A lone tyrosine marks this site, lying between a strand rich in leucine and isoleucine and loops that carry acidic side chains. The target is a fibronectin type-III domain of human receptor-type tyrosine-protein phosphatase beta, and the binder is a nanobody. Every structure and binding outcome here is computed, with none measured.

Target: KVANLEANNNGRMRSLVVSWSPPAGDWEQYRILLFNDSVVLLNITVGKEETQYVMDDTGLVPGRQYEVEVIVESGNLKNSERCQGRTVPLAVL

Starting nanobody: DVQLQESGGGLVQAGGSLRLSCAASGSLSDYQIVGWWRQAPGKEREFVARIDQNGQTLLADSVKGRFTISIDSAENTLALQMNRLKPEDTAVYYCFAERRDKYWGQGTQVTVSS

Predicted structure:
Amino acid sequence: KVANLEANNNGRMRSLVVSWSPPAGDWEQYRILLFNDSVVLLNITVGKEETQYVMDDTGLVPGRQYEVEVIVESGNLKNSERCQGRTVPLAVL
Amino acid sequence: DVQLQESGGGLVQAGGSLRLSCAASGSLSDYQIVGWWRQAPGKEREFVARIDQNGQTLLADSVKGRFTISIDSAENTLALQMNRLKPEDTAVYYCFAERRDKYWGQGTQVTVSS
């Protein structure tokens, strides 16, 4: 599984930067899932050379908590890690 | 080298419908995300809807229940069905696709009159 998985808003209301460290061993690719309240909102693959994925055009809502799962895939073998991230809320006055 | 071309925009009365299409030079199935954004005069671009490579869809709260996004794999086109249009839907609508980099179409004007 990946290490150091984080989803950081970097001060943004509609963005999360998902970052991780590569796992040990051999693998083929990563799968990234985005959840809100257990509903899958995003399911994509990225290449094994990647250590981050920027979610800035995916329709995130300000102030909302999301769960992110990064799955390491190698044939039928899968290992995953999860984290949570929250976008910056709108300033309500 | 990715080319995206929108069509189907125009003038429509409030309460009406339009269907936008986006043709792509490559297979839409090769992209992580395909979708639509819009930009009204004097405003920032606003997310409208997208589909990911596994068929997960997401629509902006402002258009949920009114807009539907789909892909026609046989014709390799991305569509946005817009129903119960409101004047605030007036904008230039852009097709976009993502495969590491982001690619945008030229935009198609949608004008909703009251």

Numbering is sequential along each chain, with no antibody scheme. Each step makes swaps in the nanobody and is compared with the incumbent, the best design so far.

Q: What comes of changing glutamine 32 to histidine, glutamine 53 to asparagine, glutamine 56 to leucine and glutamate 98 to lysine?

A: The set is predicted to boost binding and becomes the incumbent. The nanobody's His32 trades a hydrogen bond to the target's Thr45 backbone for one to Tyr53, and adds packing on Val46 and Tyr53. Its Asn53 keeps only the backbone bond to Thr45, while Leu56 extends packing along the target's Val40 to Asn43. Lys98 in CDR3 removes a negative charge near the target's Asp57 and bonds to the Val54 backbone. That charge relief plausibly helps, though no swap is isolated.

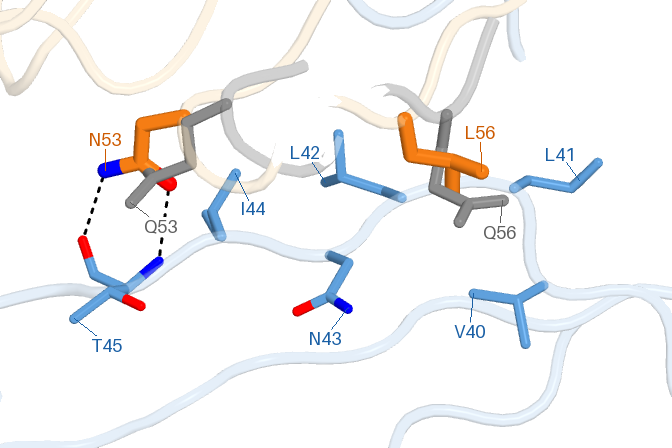
Glutamine 56 to leucine and glutamine 53 to asparagine beside target Val40 to Thr45, with old side chains gray, new ones orange and target residues blue. Dashes in these pictures mark polar contacts in a single prediction; the text follows the consensus of the predictions, so the two can differ.

Q: How do arginine 50 to lysine, aspartate 52 to glutamate, leucine 56 to isoleucine and arginine 99 to histidine fare?

A: They are predicted to diminish binding sharply, leaving no reliable model of the complex. In the incumbent's CDR2, Arg50 bonds to the target's backbone at Leu41 and Thr58, and Asp52 does so at Asn43. Such bonds may demand an exact reach, even when charge is preserved.

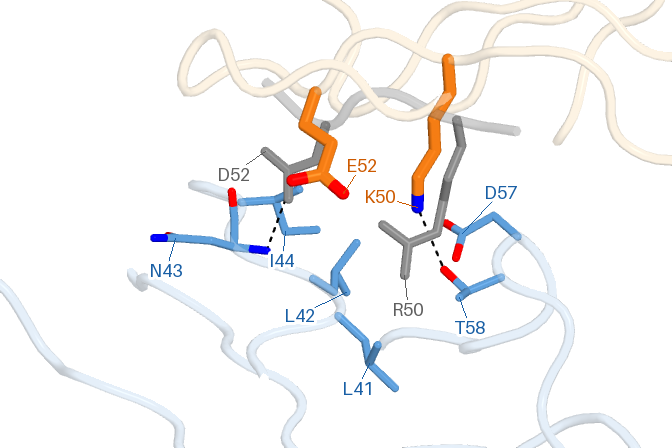
Aspartate 52 to glutamate and arginine 50 to lysine near target Leu41 to Ile44 and Thr58.

Q: What does lysine 102 to threonine do?

A: It is predicted to boost binding and joins the incumbent. This CDR3 position gives up a salt bridge with the target's Asp56 but gains a hydrogen bond to Asp57. A short hydroxyl may fit better here, and the nanobody's Lys98 pairs with Asp56 in the new model.

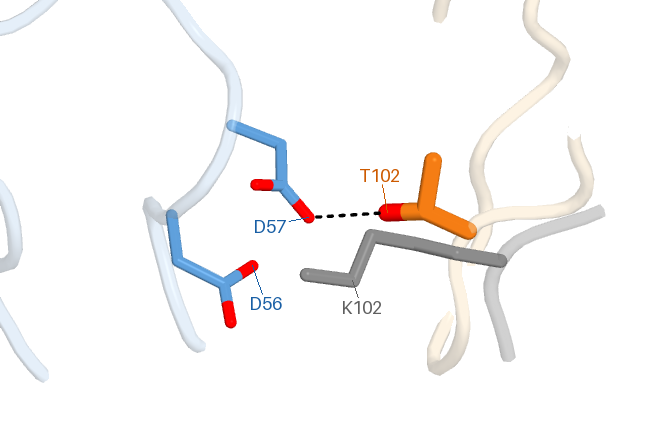
Lysine 102 to threonine beside target Asp56 and Asp57.

Q: What about aspartate 52 to glutamate, leucine 56 to proline, lysine 98 to methionine and arginine 100 to glycine?

A: Binding is predicted to diminish greatly, and no dependable pose emerges. The nanobody sheds the charges that paired with the target's Asp56 and Glu50, and proline may distort CDR2.

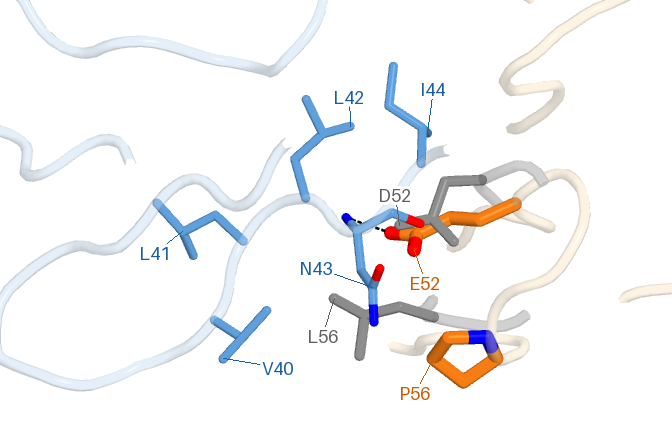
Aspartate 52 to glutamate and leucine 56 to proline along target Val40 to Ile44.

Q: What happens with aspartate 52 to isoleucine alone?

A: This swap is predicted to diminish binding severely, with no trustworthy pose. Although the aspartate lies against the target's hydrophobic Leu42 and Ile44, it also bonds to the Asn43 backbone, which isoleucine's side chain cannot do.

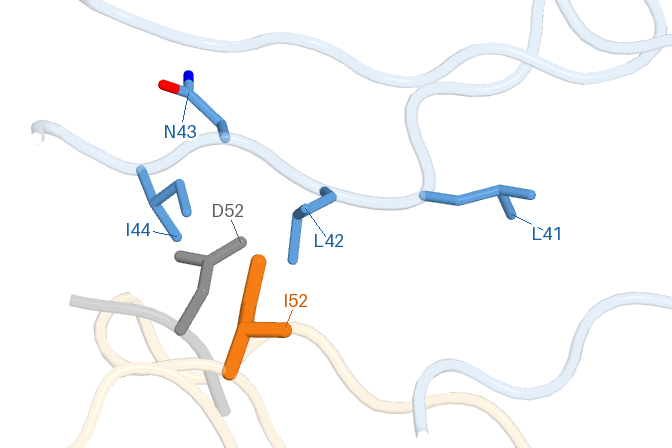
Aspartate 52 to isoleucine beside target Leu41 to Ile44.

Q: How about glycine 55 to arginine, threonine 57 to isoleucine and aspartate 101 to arginine?

A: The trio is predicted to boost binding and is carried forward. None of these positions touches the target consistently, before or after, so contacts do not explain the gain. Added positive charge might suit the acidic site.

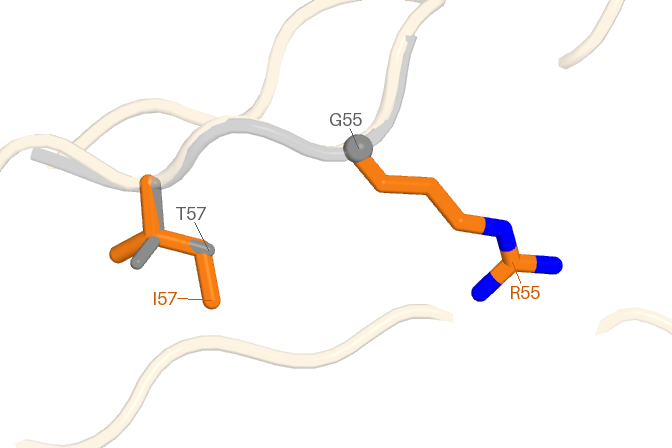
Glycine 55 to arginine and threonine 57 to isoleucine, with no target residue near enough to draw.

Q: What is the effect of lysine 98 to leucine?

A: It is predicted to diminish binding, so lysine stays. Leucine still rests on the target's Tyr53 but loses the Asp56 salt bridge, the Val54 backbone bond and the Thr58 contact. Lysine's charged tip therefore seems to matter.

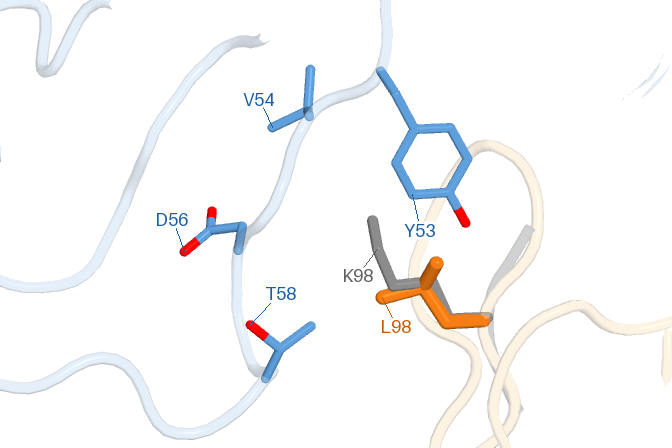
Lysine 98 to leucine among target Tyr53, Val54, Asp56 and Thr58.

Q: What follows from aspartate 30 to serine, histidine 32 to asparagine, asparagine 53 to aspartate and lysine 98 to asparagine?

A: Together they are predicted to diminish binding steeply. The nanobody's Asn32 loses the target's Val46 and Tyr53, and Asn98 bonds to Tyr53 but abandons Val54 and Asp56. Both may be too short. Its Asp53 keeps the Thr45 backbone bond, and position 30 stays out of steady contact.

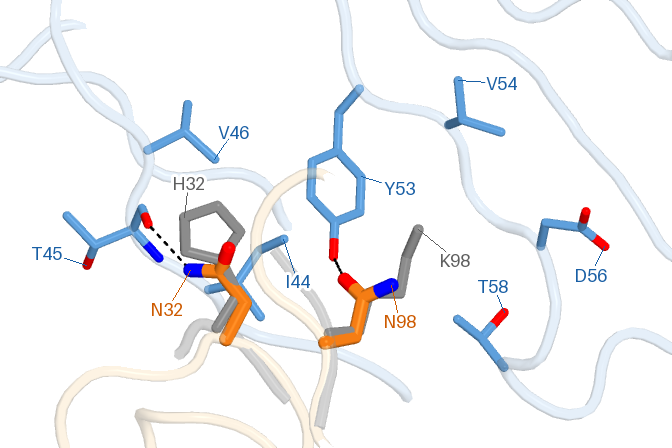
Histidine 32 and lysine 98 each to asparagine, near target Val46, Tyr53, Val54 and Asp56.

Q: How does aspartate 52 to threonine compare?

A: It is predicted to diminish binding greatly. Threonine keeps the same packing and the bond to the target's Asn43 backbone, so its own contacts do not explain the drop. Elsewhere, the framework's Glu44 loses a salt bridge with the target's Arg14. Aspartate's charge or shape may matter beyond its hydrogen bond.

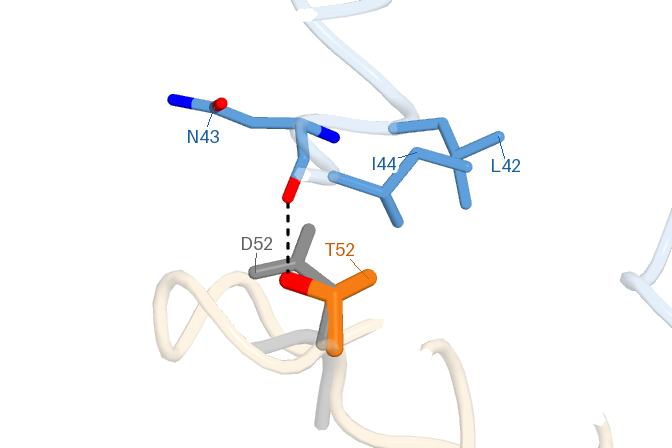
Aspartate 52 to threonine against target Leu42, Asn43 and Ile44.

Q: What of histidine 32 to isoleucine, arginine 50 to isoleucine, asparagine 54 to lysine and phenylalanine 96 to histidine?

A: This combination is predicted to diminish binding heavily. Hydrogen bonds vanish from position 32 to the target's Tyr53, from 50 to Leu41 and Thr58, and from 54 to Arg31, Asn43 and Thr45. The nanobody's His96 gains packing on Asp57, apparently too little to compensate.

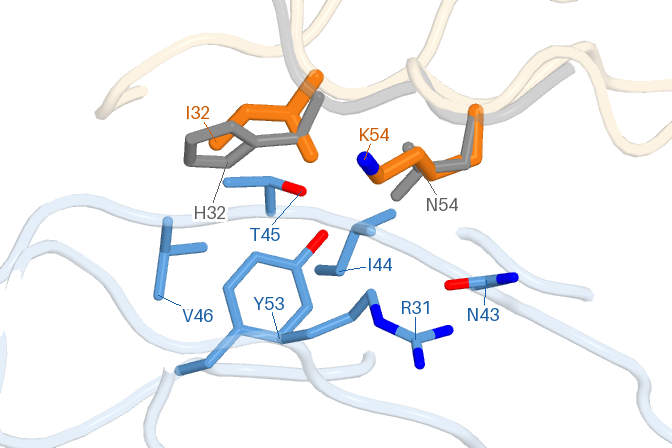
Asparagine 54 to lysine and histidine 32 to isoleucine near target Arg31, Asn43, Thr45 and Tyr53.

Q: What results from histidine 32 to tryptophan, aspartate 52 to glutamate, asparagine 54 to tyrosine and leucine 56 to tyrosine?

A: Binding is predicted to diminish markedly. The nanobody's Trp32 reaches the target's Glu50 but loses the Tyr53 hydrogen bond, Glu52 retains only Ile44, and neither new tyrosine holds a contact. The extra bulk may push CDR2 off the strand.

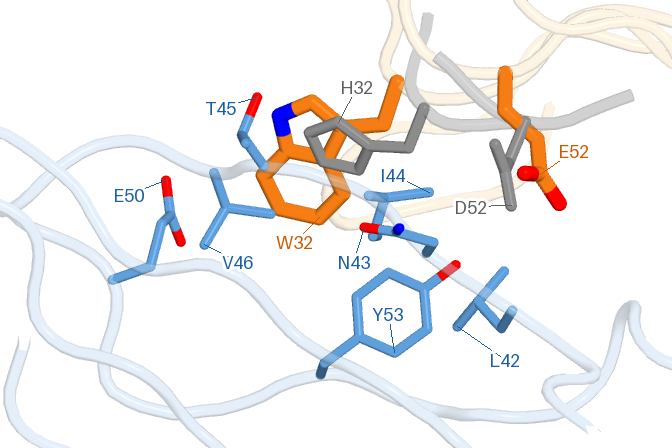
Histidine 32 to tryptophan and aspartate 52 to glutamate near target Leu42 to Val46, Glu50 and Tyr53.

Q: And asparagine 54 to tyrosine, lysine 98 to histidine and arginine 100 to aspartate?

A: These are predicted to diminish binding drastically, and the pose becomes uncertain. The asparagine that bonded to the target's Arg31, Asn43 and Thr45 is gone, and an acid replaces Glu50's partner, inviting repulsion.

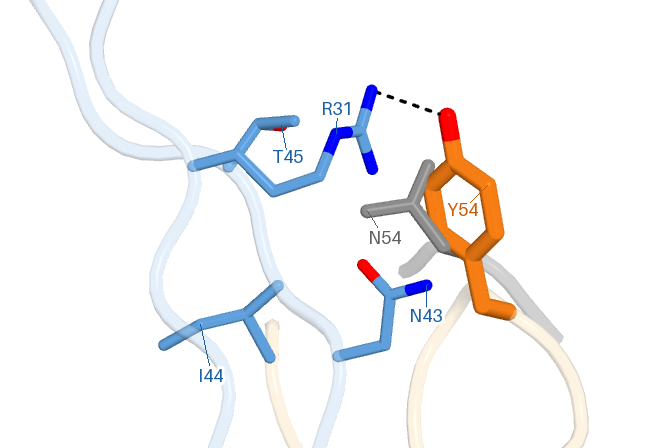
Asparagine 54 to tyrosine beside target Arg31 and Asn43 to Thr45.

Q: How do arginine 50 to valine, aspartate 52 to leucine, leucine 56 to methionine and leucine 58 to tyrosine perform?

A: The group is predicted to diminish binding severely, with no convincing pose. Valine and leucine side chains cannot renew the bonds to the target's backbone at Leu41, Asn43 and Thr58, a likely cost.

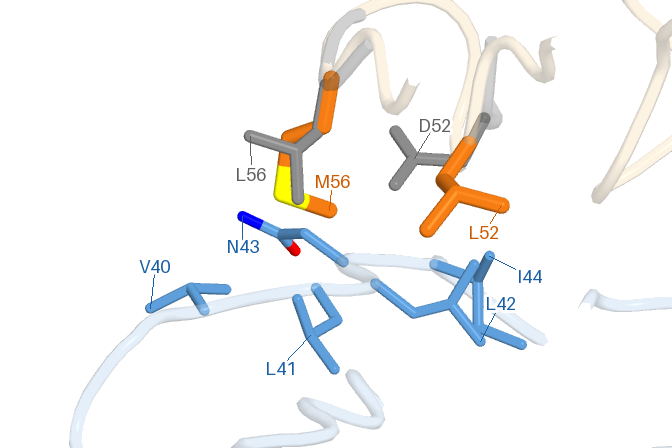
Leucine 56 to methionine and aspartate 52 to leucine, overlaid on the incumbent's pose beside target Val40 to Ile44.

Q: What about histidine 32 to tryptophan, asparagine 53 to phenylalanine, leucine 58 to phenylalanine and arginine 99 to methionine?

A: They are predicted to diminish binding greatly. The rings pack against the target, including new contact with Glu50 and more with Leu41. However, positions 32 and 99 lose hydrogen bonds to the target's Tyr53, and position 53 loses its bond to Thr45. Packing seems a poor substitute.

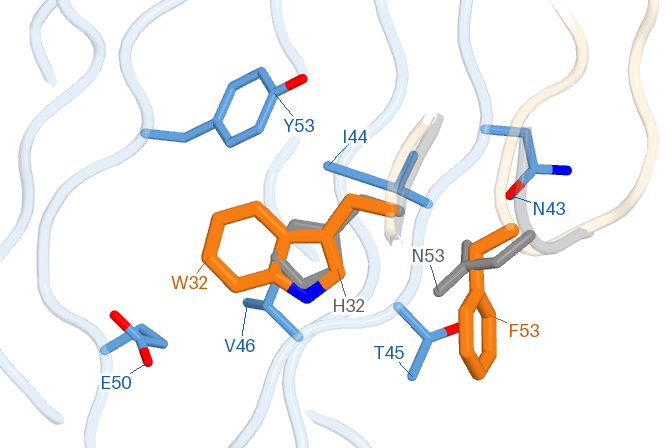
Histidine 32 to tryptophan and asparagine 53 to phenylalanine near target Ile44 to Val46, Glu50 and Tyr53.

Q: What comes of aspartate 52 to asparagine, asparagine 54 to tyrosine and threonine 102 to glutamate?

A: Binding is predicted to diminish sharply, and no pose is credible. Two of the nanobody's partners for the target's Asn43 change, and an acid replaces the threonine that bonded to Asp57. Any of these could contribute.

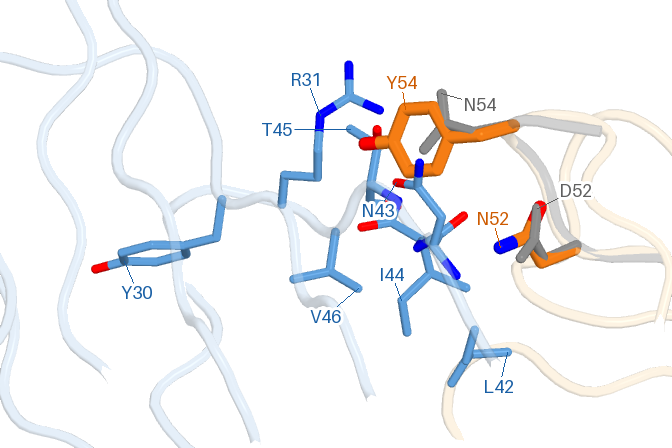
Asparagine 54 to tyrosine and aspartate 52 to asparagine, overlaid on the incumbent's pose near target Arg31 and Leu42 to Val46.

Q: How do isoleucine 33 to valine, aspartate 52 to glycine and arginine 100 to isoleucine turn out?

A: They are predicted to diminish binding heavily. The nanobody's Val33 only grazes the target's Leu42 and Thr58, Gly52 holds no contact, and Ile100 packs on Glu50 and Tyr53 without the former salt bridge. Both strand and loop probably lose grip.

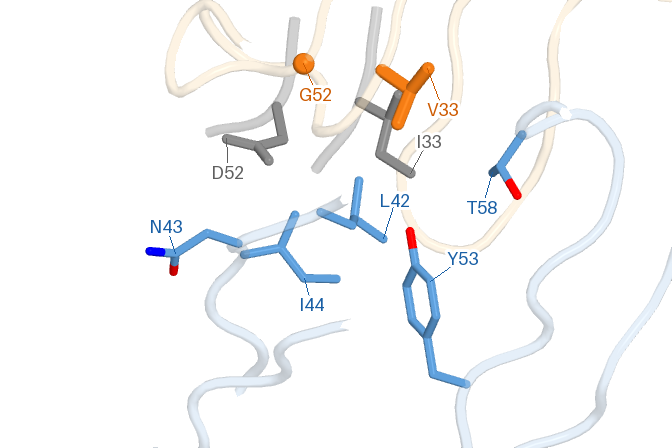
Isoleucine 33 to valine and aspartate 52 to glycine near target Leu42 to Ile44, Tyr53 and Thr58.

The best design carries the swaps from the first, third and sixth steps, and is predicted to bind far better than the start.

Best nanobody: DVQLQESGGGLVQAGGSLRLSCAASGSLSDYHIVGWWRQAPGKEREFVARIDNNRLILLADSVKGRFTISIDSAENTLALQMNRLKPEDTAVYYCFAKRRRTYWGQGTQVTVSS

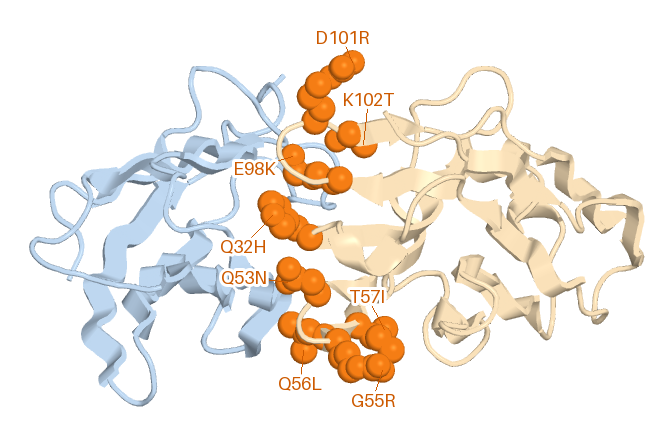
The whole complex, with the target pale blue, the nanobody pale orange and side chains that differ from the start as orange spheres.

Along the target's Val40 to Thr45 strand, the predictions favor precise hydrogen bonding from the nanobody's Arg50, Asp52, Asn53 and Asn54, flanked by hydrophobic Ile33 and Leu56. At the target's Tyr53 they favor a modest polar ring, His32. Facing the acidic loops, they favor Lys98 for Asp56, Arg100 for Glu50 and the short, polar Thr102 for Asp57. Single swaps support only positions 52, 98 and 102; the rest is inferred from grouped swaps and contacts. The predictions argue against replacing the nanobody's Asp52, crowding CDR2 with aromatic rings, trading hydrogen bonds for packing, or pointing acids at the acidic loops.